# Editing a nanobody against a fungal cytochrome b5 reductase

The target is the FAD-binding FR-type domain of NADH-cytochrome b5 reductase 2 from Pyricularia oryzae: KGFVSLQLDDVEVVNHNTKRLRFKLPEDDMVSGLHVASALLTKFKPEGAEKPVLRPYTPISDEDQKGYLDLIVKKYEGGPMSTHIHELVPGQKLDFKGPLPKYEWS

The starting binder is a nanobody of 122 residues: QWQLVESGGGLVQAGGSLRLSCTASGFTYPIVAMGWYRQTAGNEREWVAAITIGGRTDYADSVKGRFTISRDNAKNTVYLQMNSLKPEDTAVYYCAAFVERPIAQKGPSVYWGQGTPVTVSS

This is the structural model for those sequences.
């Protein structure tokens, strides 16, 4: 309920602390339904942790982009989600929930 | 010149075990993760397992509990211990090394071995 696991398809290094990550949507012709300003909640639970880590990210892909969802993520020292995301390799999955209402768009 | 040297593939009966190894050498930039992928005829290359420089491991659902990735810190070598093998595990297995480059340096972020065939007979 609410969270969907998306598979990482490709990673592009943007600079020393920033990566673009492309996640595959469940269907090739599916669109994310996201507006440019919409946020998605990400989730992972570290091994042995009592609670998952939850952090919002705003994707850079247009809402009508098909098949993929792109994030640009800056790694922050001590940031558990940004560190986790930067350690992902293609084939691994990340849980997403959204869009989160930041703003009423229509 | 960089190298990824894979070994350990072969033919094994279902229920058996194999251990793959991959030794990385000659890399100019730090390797921050290594992993194993596999490919069957007519299908996309599929992620199997990964290990980060810090020792964190992760596995595809299809192999979790049966495969173990590990690293020999002294040799820059990763291993994939494959237990309880099934015919569905038959594939060419590829070692991958993920590097981080300085912003001014162009080139790939991932390097691939040549692949080692694994056949699991029933």
């Amino acid at each position: 309920k609410g969270f969907v696991s998306l598979q990482l398809d490709d990673v592009e290094v943007v600079n020393h602390n920033t990566k673009r990550l492309r996640f595959k949507l469940p269907e090739d012709d599916m669109v994310s339904g996201l507006h440019v300003a919409s946020a998605l909640l990400t989730k992972f639970k570290p091994e042995g942790a009592e609670k998952p880590v939850l952090r919002p990210y705003t994707p850079i892909s247009d809402e009508d982009q098909k098949g993929y969802l792109d994030l640009i993520v800056k790694k922050y020292e001590g940031g558990p989600m940004s560190t986790h995301i930067h350690e992902l390799v293609p084939g691994q999955k990340l849980d997403f929930k959204g869009p989160l209402p930041k703003y009423e768009w229509s | 010149q960089w190298q990824l040297v894979e070994s350990g593939g072969g033919l094994v009966q279902a229920g058996g075990s194999l251990r793959l190894s991959c030794t990385a050498s000659g890399f100019t930039y730090p390797i921050v993760a290594m992993g194993w992928y596999r490919q069957t005829a007519g299908n996309e290359r599929e992620w199997v397992a990964a290990i980060t420089i810090g020792g964190r491991t992760d596995y595809a659902d299809s192999v979790k509990g049966r495969f173990t990735i590990s690293r020999d810190n002294a040799k820059n070598t990763v291993y994939l211990q494959m237990n309880s093998l099934k015919p569905e595990d038959t594939a060419v297995y590829y070692c991958a090394a993920f590097v981080e480059r300085p912003i001014a340096q162009k080139g790939p972020s991932v390097y691939w071995g040549q692949g080692t065939p694994v056949t699991v007979s029933s």

The site joins two stretches of the target. One includes E12, V13, N15, H16 and K19. The other runs from H86 to Q92, with acidic E87 and polar Q92 flanking nonpolar V89 and P90.

Every structure and outcome here comes from computation rather than measurement. Numbering is sequential along each chain, not by an antibody scheme, and CDR1 to CDR3 are the binder's variable loops. Each round edits the best design so far and is compared with it.

## Round 1

Is predicted binding lost with R56L/E100D? Yes, it declines. The binder trades a positive charge in CDR2 for a hydrophobic side chain and shortens an acid in CDR3. Neither the start nor this variant has a reliable placement on the target, so contacts cannot explain the result.

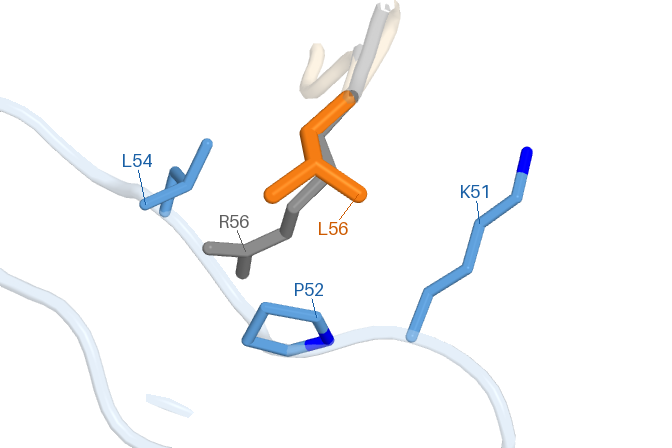
R56L is shown near target K51, P52 and L54, with the old binder laid onto the new pose, the old side chain gray, the new one orange and target residues blue. In every panel, a dashed line is a polar contact in that particular model; only those that persist from model to model count as bonds in the text.

## Round 2

Would the D58N variant be a stronger or a weaker candidate for binding? Weaker, the prediction suggests. This CDR2 edit keeps the side chain's shape and removes its charge. The charge may therefore matter, though no dependable pose shows how.

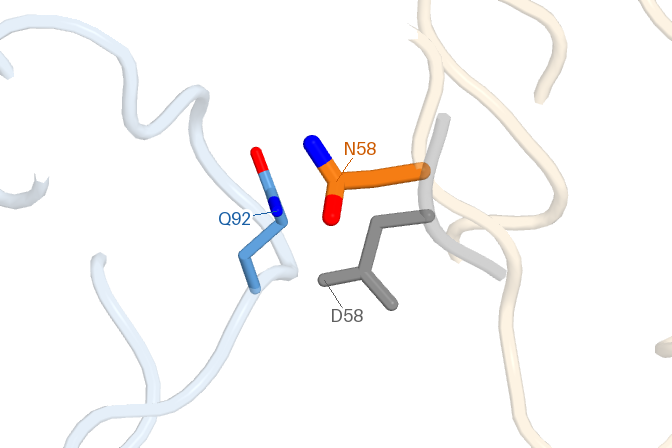
D58N is shown with target Q92.

## Round 3

Would R56F/E100H bind more weakly than the best design so far, or more strongly? More weakly, by prediction. Rings replace charged side chains in CDR2 and CDR3, and the docking remains too uncertain to suggest a cause.

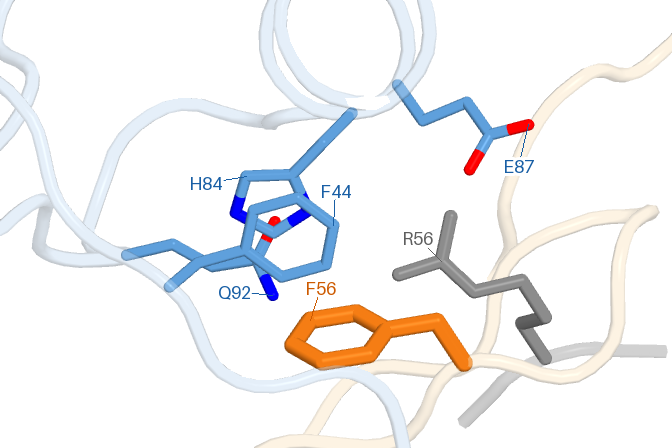
R56F is shown with target F44, H84, E87 and Q92.

## Round 4

Would the nanobody bind better or worse after D58Q/I103N? Worse, as modelled. Neutral amides replace a CDR2 acid and a hydrophobic CDR3 residue. Their effects cannot be separated, and there is no settled pose to inspect.

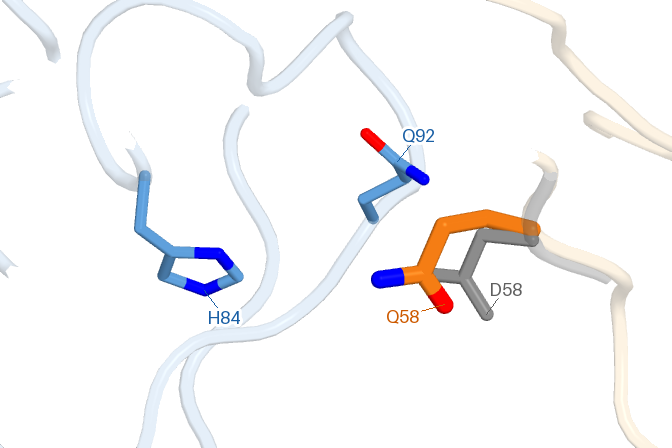
D58Q is shown with target H84 and Q92.

## Round 5

Is computed binding lost with R56S/S109L? Yes, it falls. CDR2 gives up a long, basic side chain, while CDR3 exchanges a small hydroxyl-bearing one for leucine. The contacts are again unresolved.

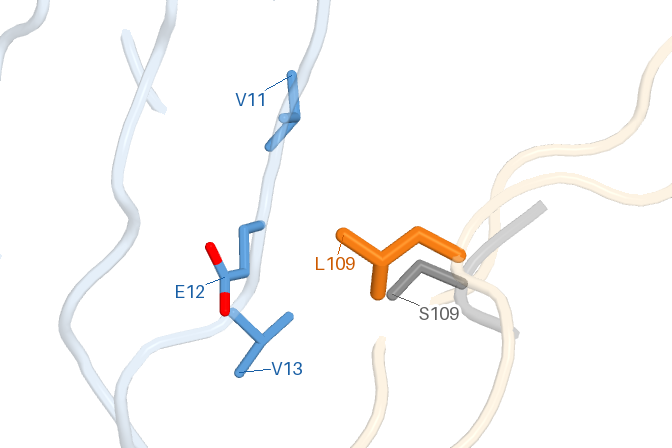
S109L is shown with target V11, E12 and V13.

## Round 6

Would R56L/D58N make a stronger or a weaker candidate? Weaker, it seems from the prediction. Removing both of these CDR2 charges yields no trustworthy pose, and the start remains the best design so far.

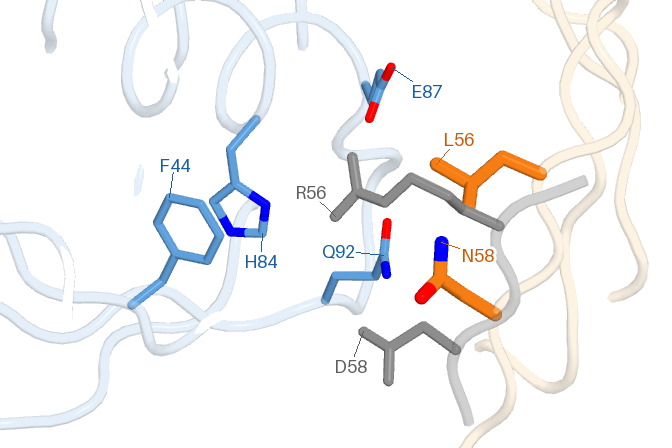
R56L/D58N is shown with target F44, H84, E87 and Q92.

## Round 7

Would A33P bind more weakly or more strongly? Far more strongly, the prediction says. With proline in CDR1, the binder takes a well-defined position on the target. Binder P33 only grazes target V89, which seems too little to explain so large a gain. Proline restricts the backbone, so it may hold the loop in a shape that suits the site. A33P is carried forward.

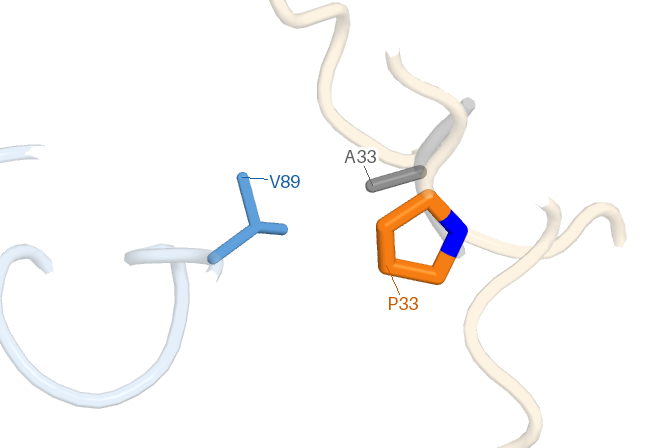
A33P is shown with target V89.

## Round 8

Would binding be better or worse after R101H? Worse, as computed. Either side chain at this CDR3 position just brushes target V13, and the differences lie nearby. Binder E100 gains contact with target K19, but binder I103 loses its packing against target E12 and its backbone hydrogen bond to V13. That looser hold on the target strand may explain the decline, and the edit is set aside.

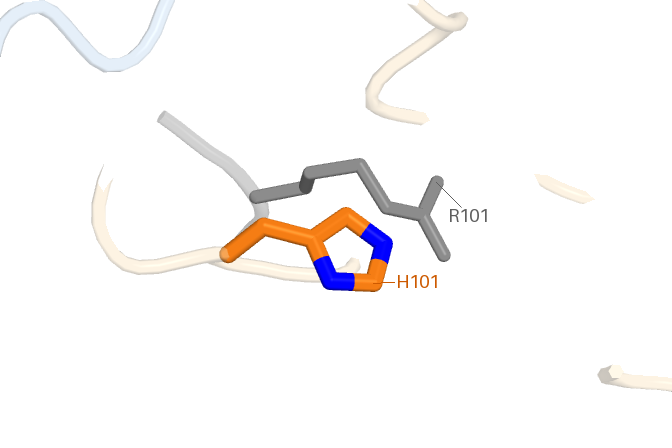
R101H is shown with no target residue near enough to draw.

## Round 9

Is predicted binding lost with I103K? No, it is about the same. Like isoleucine, lysine in this CDR3 position rests against target E12 and pairs its backbone with that of V13. A backbone bond needs no particular side chain, which probably explains the tolerance. A positive charge beside E12 brings no evident benefit, and the binder keeps I103.

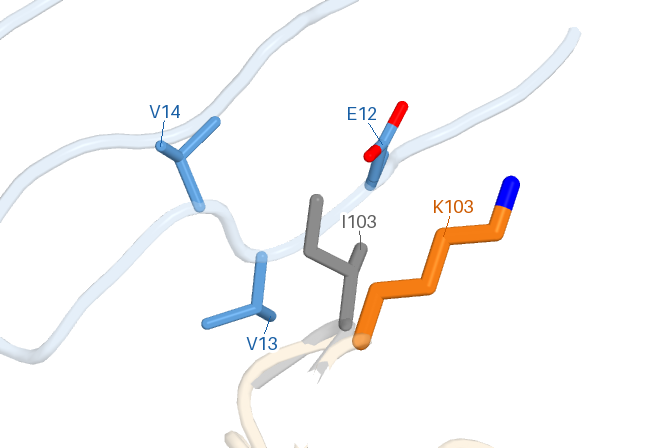
I103K is shown with target E12, V13 and V14.

## Round 10

Would I53S/R101H be a stronger or a weaker candidate? Stronger, according to the prediction. In CDR2, I53 has no lasting target contact, whereas S53 hydrogen bonds to target E87 through both backbone and hydroxyl, donors well suited to a carboxylate. Binder P33 also settles against E87, and binder A50 against target Q92.

In exchange, binder R56 loses its salt bridge to E87, position 101 drifts from target V13, and I103 releases E12 and V13. Since R101H alone is unfavorable, I53S is the likely source of the gain. Both edits are carried forward.

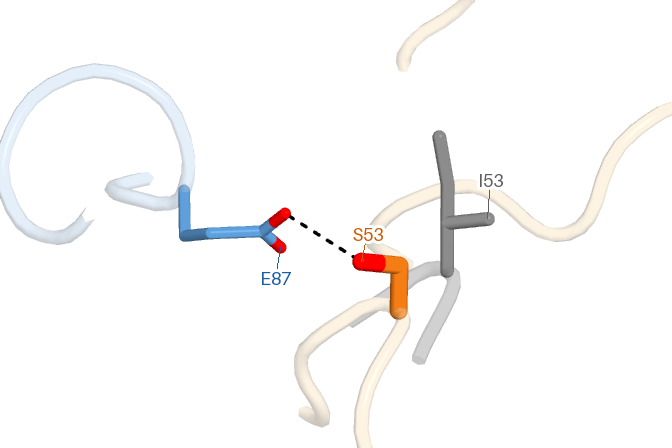
I53S is shown with target E87.

## Round 11

Would T52S/D58E bind more weakly or more strongly than the best design so far? Far more weakly, as modelled. Beforehand, binder T52 lies against target E87 and binder D58 hydrogen bonds to target Q92. Afterward, no reliable pose remains. These CDR2 edits merely remove a methyl group and lengthen an acid, suggesting that at least one position needs a precise fit.

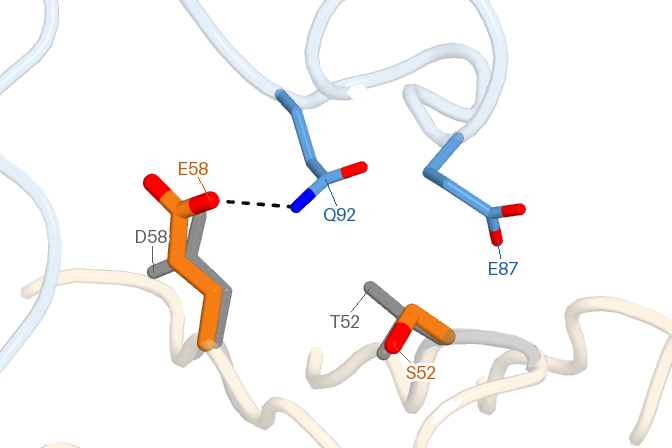
T52S/D58E is shown with target E87 and Q92.

## Round 12

Would the nanobody bind better or worse after T52H/S53Y? Much worse, by prediction. Binder H52 still touches target E87 and adds a hydrogen bond to its backbone, but Y53 makes none of serine's bonds. The binder shifts: P33 moves from E87 to target V89, framework W47 also meets V89, R56 regains its salt bridge, and A50 leaves target Q92. The rings may be too bulky for the arrangement around E87.

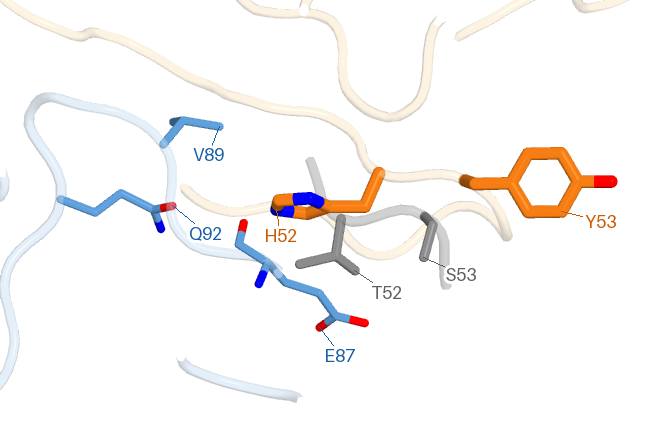
T52H/S53Y is shown with target E87, V89 and Q92.

## Round 13

Is modelled binding lost with T52H alone? Yes, it declines. Histidine bonds to the backbone of target E87 in place of threonine's packing, and the pose moves. Binder W47 reaches target V89 and R56 forms a salt bridge with E87, but S53 loses its backbone bond, P33 leaves E87 and A50 leaves target Q92. The new contacts apparently cannot replace the old. The larger drop in round 12 suggests that S53Y adds its own cost.

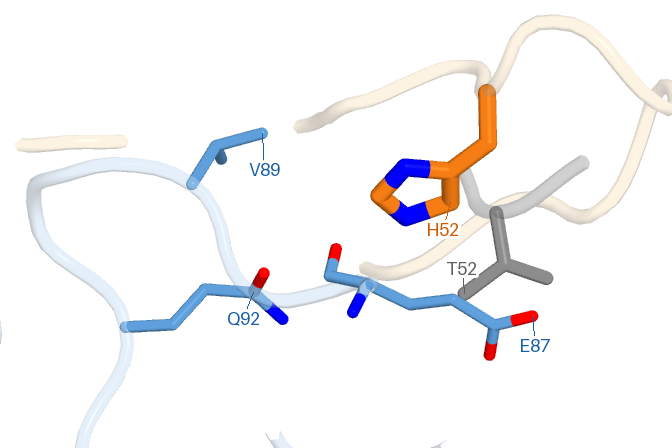
T52H is shown with target E87, V89 and Q92.

## Round 14

Would P33N/T52H be a stronger or a weaker candidate? Far weaker, the computation suggests. Binder N33 sits against target V89 instead of E87, while H52 again bonds to the E87 backbone. The W47 contact with V89 and the R56 salt bridge reappear, but binder S53 stops bonding to E87 altogether and A50 parts from target Q92. The drop exceeds that of T52H alone, consistent with proline supporting the loop's shape.

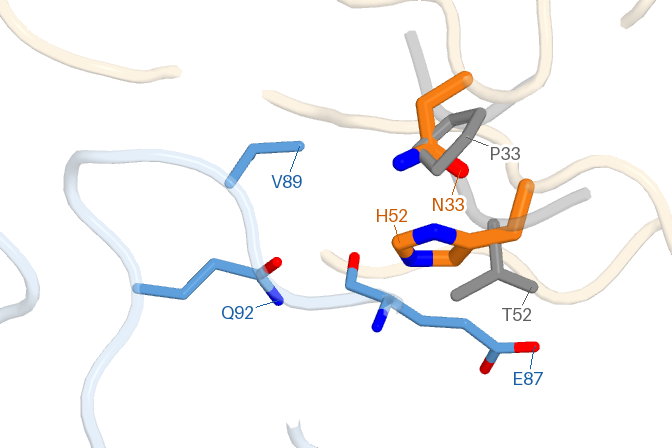
P33N/T52H is shown with target E87, V89 and Q92.

## Round 15

Would S53N/D58I bind more weakly or more strongly? It is expected to bind far more weakly. The edits replace the CDR2 residues that hydrogen bond to target E87 and Q92, and the binder's placement becomes uncertain. Isoleucine's side chain cannot hydrogen bond, and asparagine may fit poorly where serine sits. Either could be responsible.

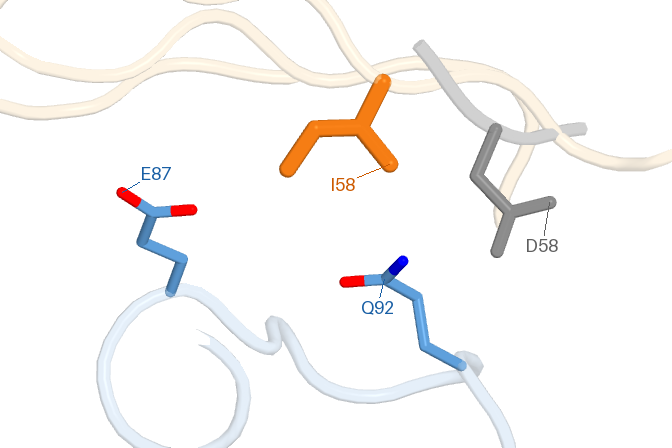
D58I is shown with target E87 and Q92.

## Round 16

Would binding be better or worse after A50T/S53H? Much worse, as computed. In CDR2, T50 meets target V89 where alanine meets Q92, and H53 has no stable contact to replace serine's bonds to E87. Binder P33 gains contact with V89. Both side chains grow, so crowding is plausible, though neither edit is tested alone. The round 10 variant remains the best design so far.

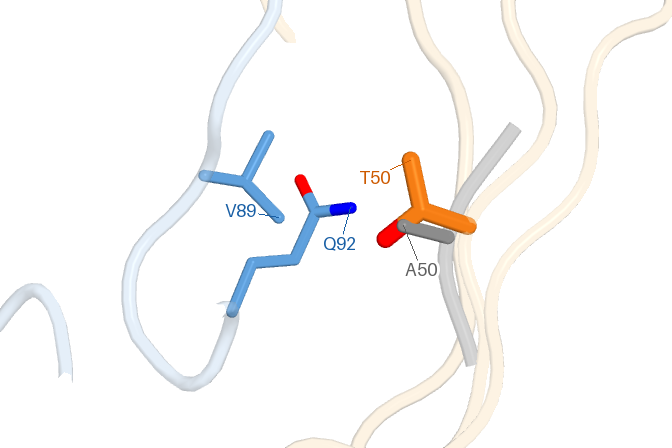
A50T is shown with target V89 and Q92.

## Round 17

Is predicted binding lost with F98V/V99I? No, it improves. In CDR3, F98 lies against target V89 and P90, while the smaller V98 keeps only V89. Position 99 skims target V13 before and after. Further along, binder S109 now packs against target E12 and hydrogen bonds to the V13 backbone. The pair may let the loop sit better along this strand, but neither edit can take the credit alone. Both are carried forward.

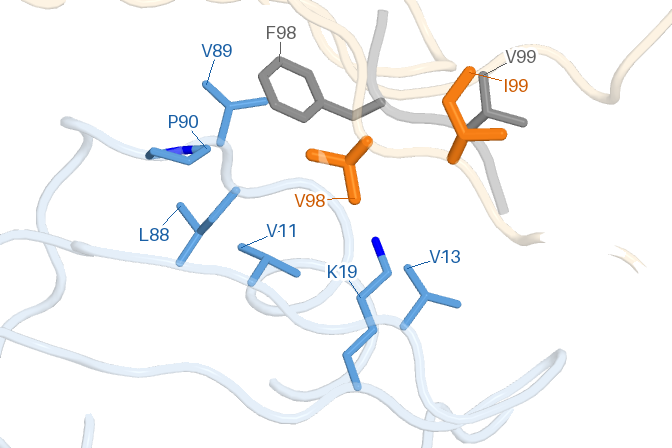
F98V/V99I is shown with target V11, V13, K19, L88, V89 and P90.

## Round 18

Would D58I/H101N be a stronger or a weaker candidate? Far weaker, by prediction, and no dependable pose survives. Before the edits, binder D58 hydrogen bonds to target Q92, while H101 hardly reaches target V13. Losing aspartate is the likelier cause, since every variant that replaces it fares worse, although H101N may contribute.

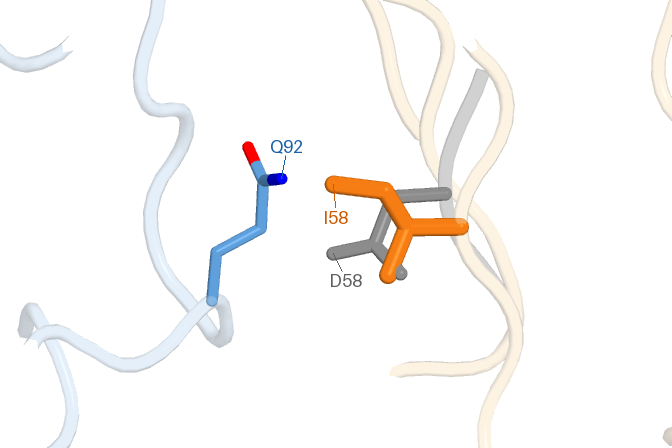
D58I is shown with target Q92.

## Round 19

Would T52N/I99L bind more weakly or more strongly? Probably neither, as predicted binding is roughly equal. Binder N52 preserves threonine's packing against target E87. The backbone of L99 bonds to target K19, and binder P102 meets target V13 and N15. However, binder E100 comes close to target E87, and repulsion between the acids may offset those additions. The edits are not kept.

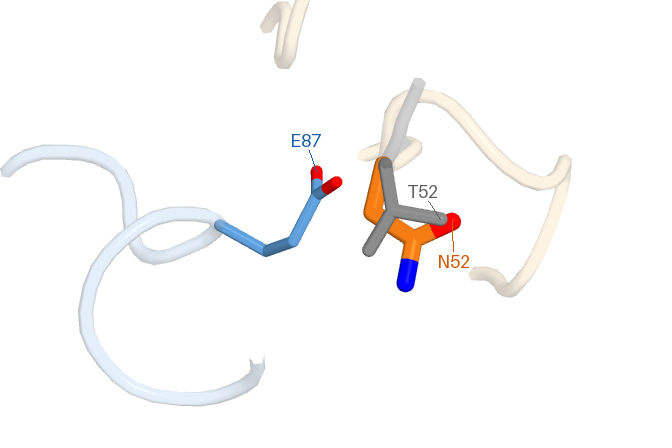
T52N is shown with target E87.

## The resulting design

The best design overall comes from round 17. It carries A33P/I53S/F98V/V99I/R101H, has a confidently modelled interface and is predicted to bind far better than the start.

Its sequence is: QWQLVESGGGLVQAGGSLRLSCTASGFTYPIVPMGWYRQTAGNEREWVAAITSGGRTDYADSVKGRFTISRDNAKNTVYLQMNSLKPEDTAVYYCAAVIEHPIAQKGPSVYWGQGTPVTVSS

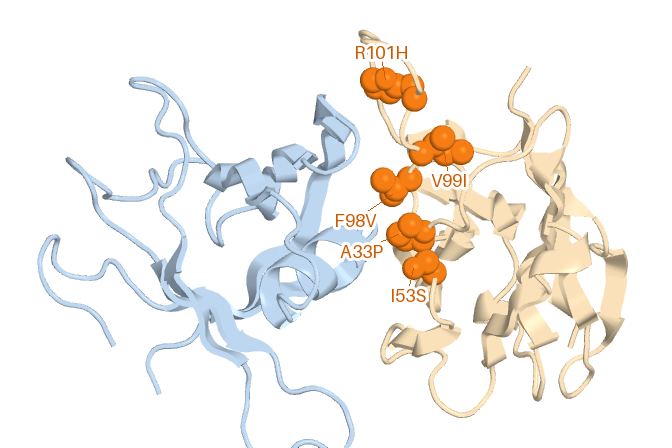
The whole complex is shown with the target pale blue, the binder pale orange and side chains that differ from the start as orange spheres.

## What this target wants from a binder

Around target E87, the predictions favor compact binder residues: proline at 33, serine at 53 to donate hydrogen bonds, and threonine, or perhaps asparagine, at 52. At target Q92, they favor aspartate at 58 as a hydrogen bond partner, with a small alanine at 50. Two framework aromatics, never edited here, complete this patch: W47 rests against target G91 and Q92, and Y37 lies on P90 and bonds to its backbone.

In CDR3, the favored pair is hydrophobic V98 and I99, with V98 against target V89. Binder S109 holds target E12 and V13, while E100 lies along V13, N15 and H16, and each bonds to the target's backbone.

The predictions argue against rings at 52 or 53, giving up P33 and replacing D58, even with a close relative. An added salt bridge or hydrogen bond does not appear to pay when it comes at the expense of the fit around target E87 and Q92.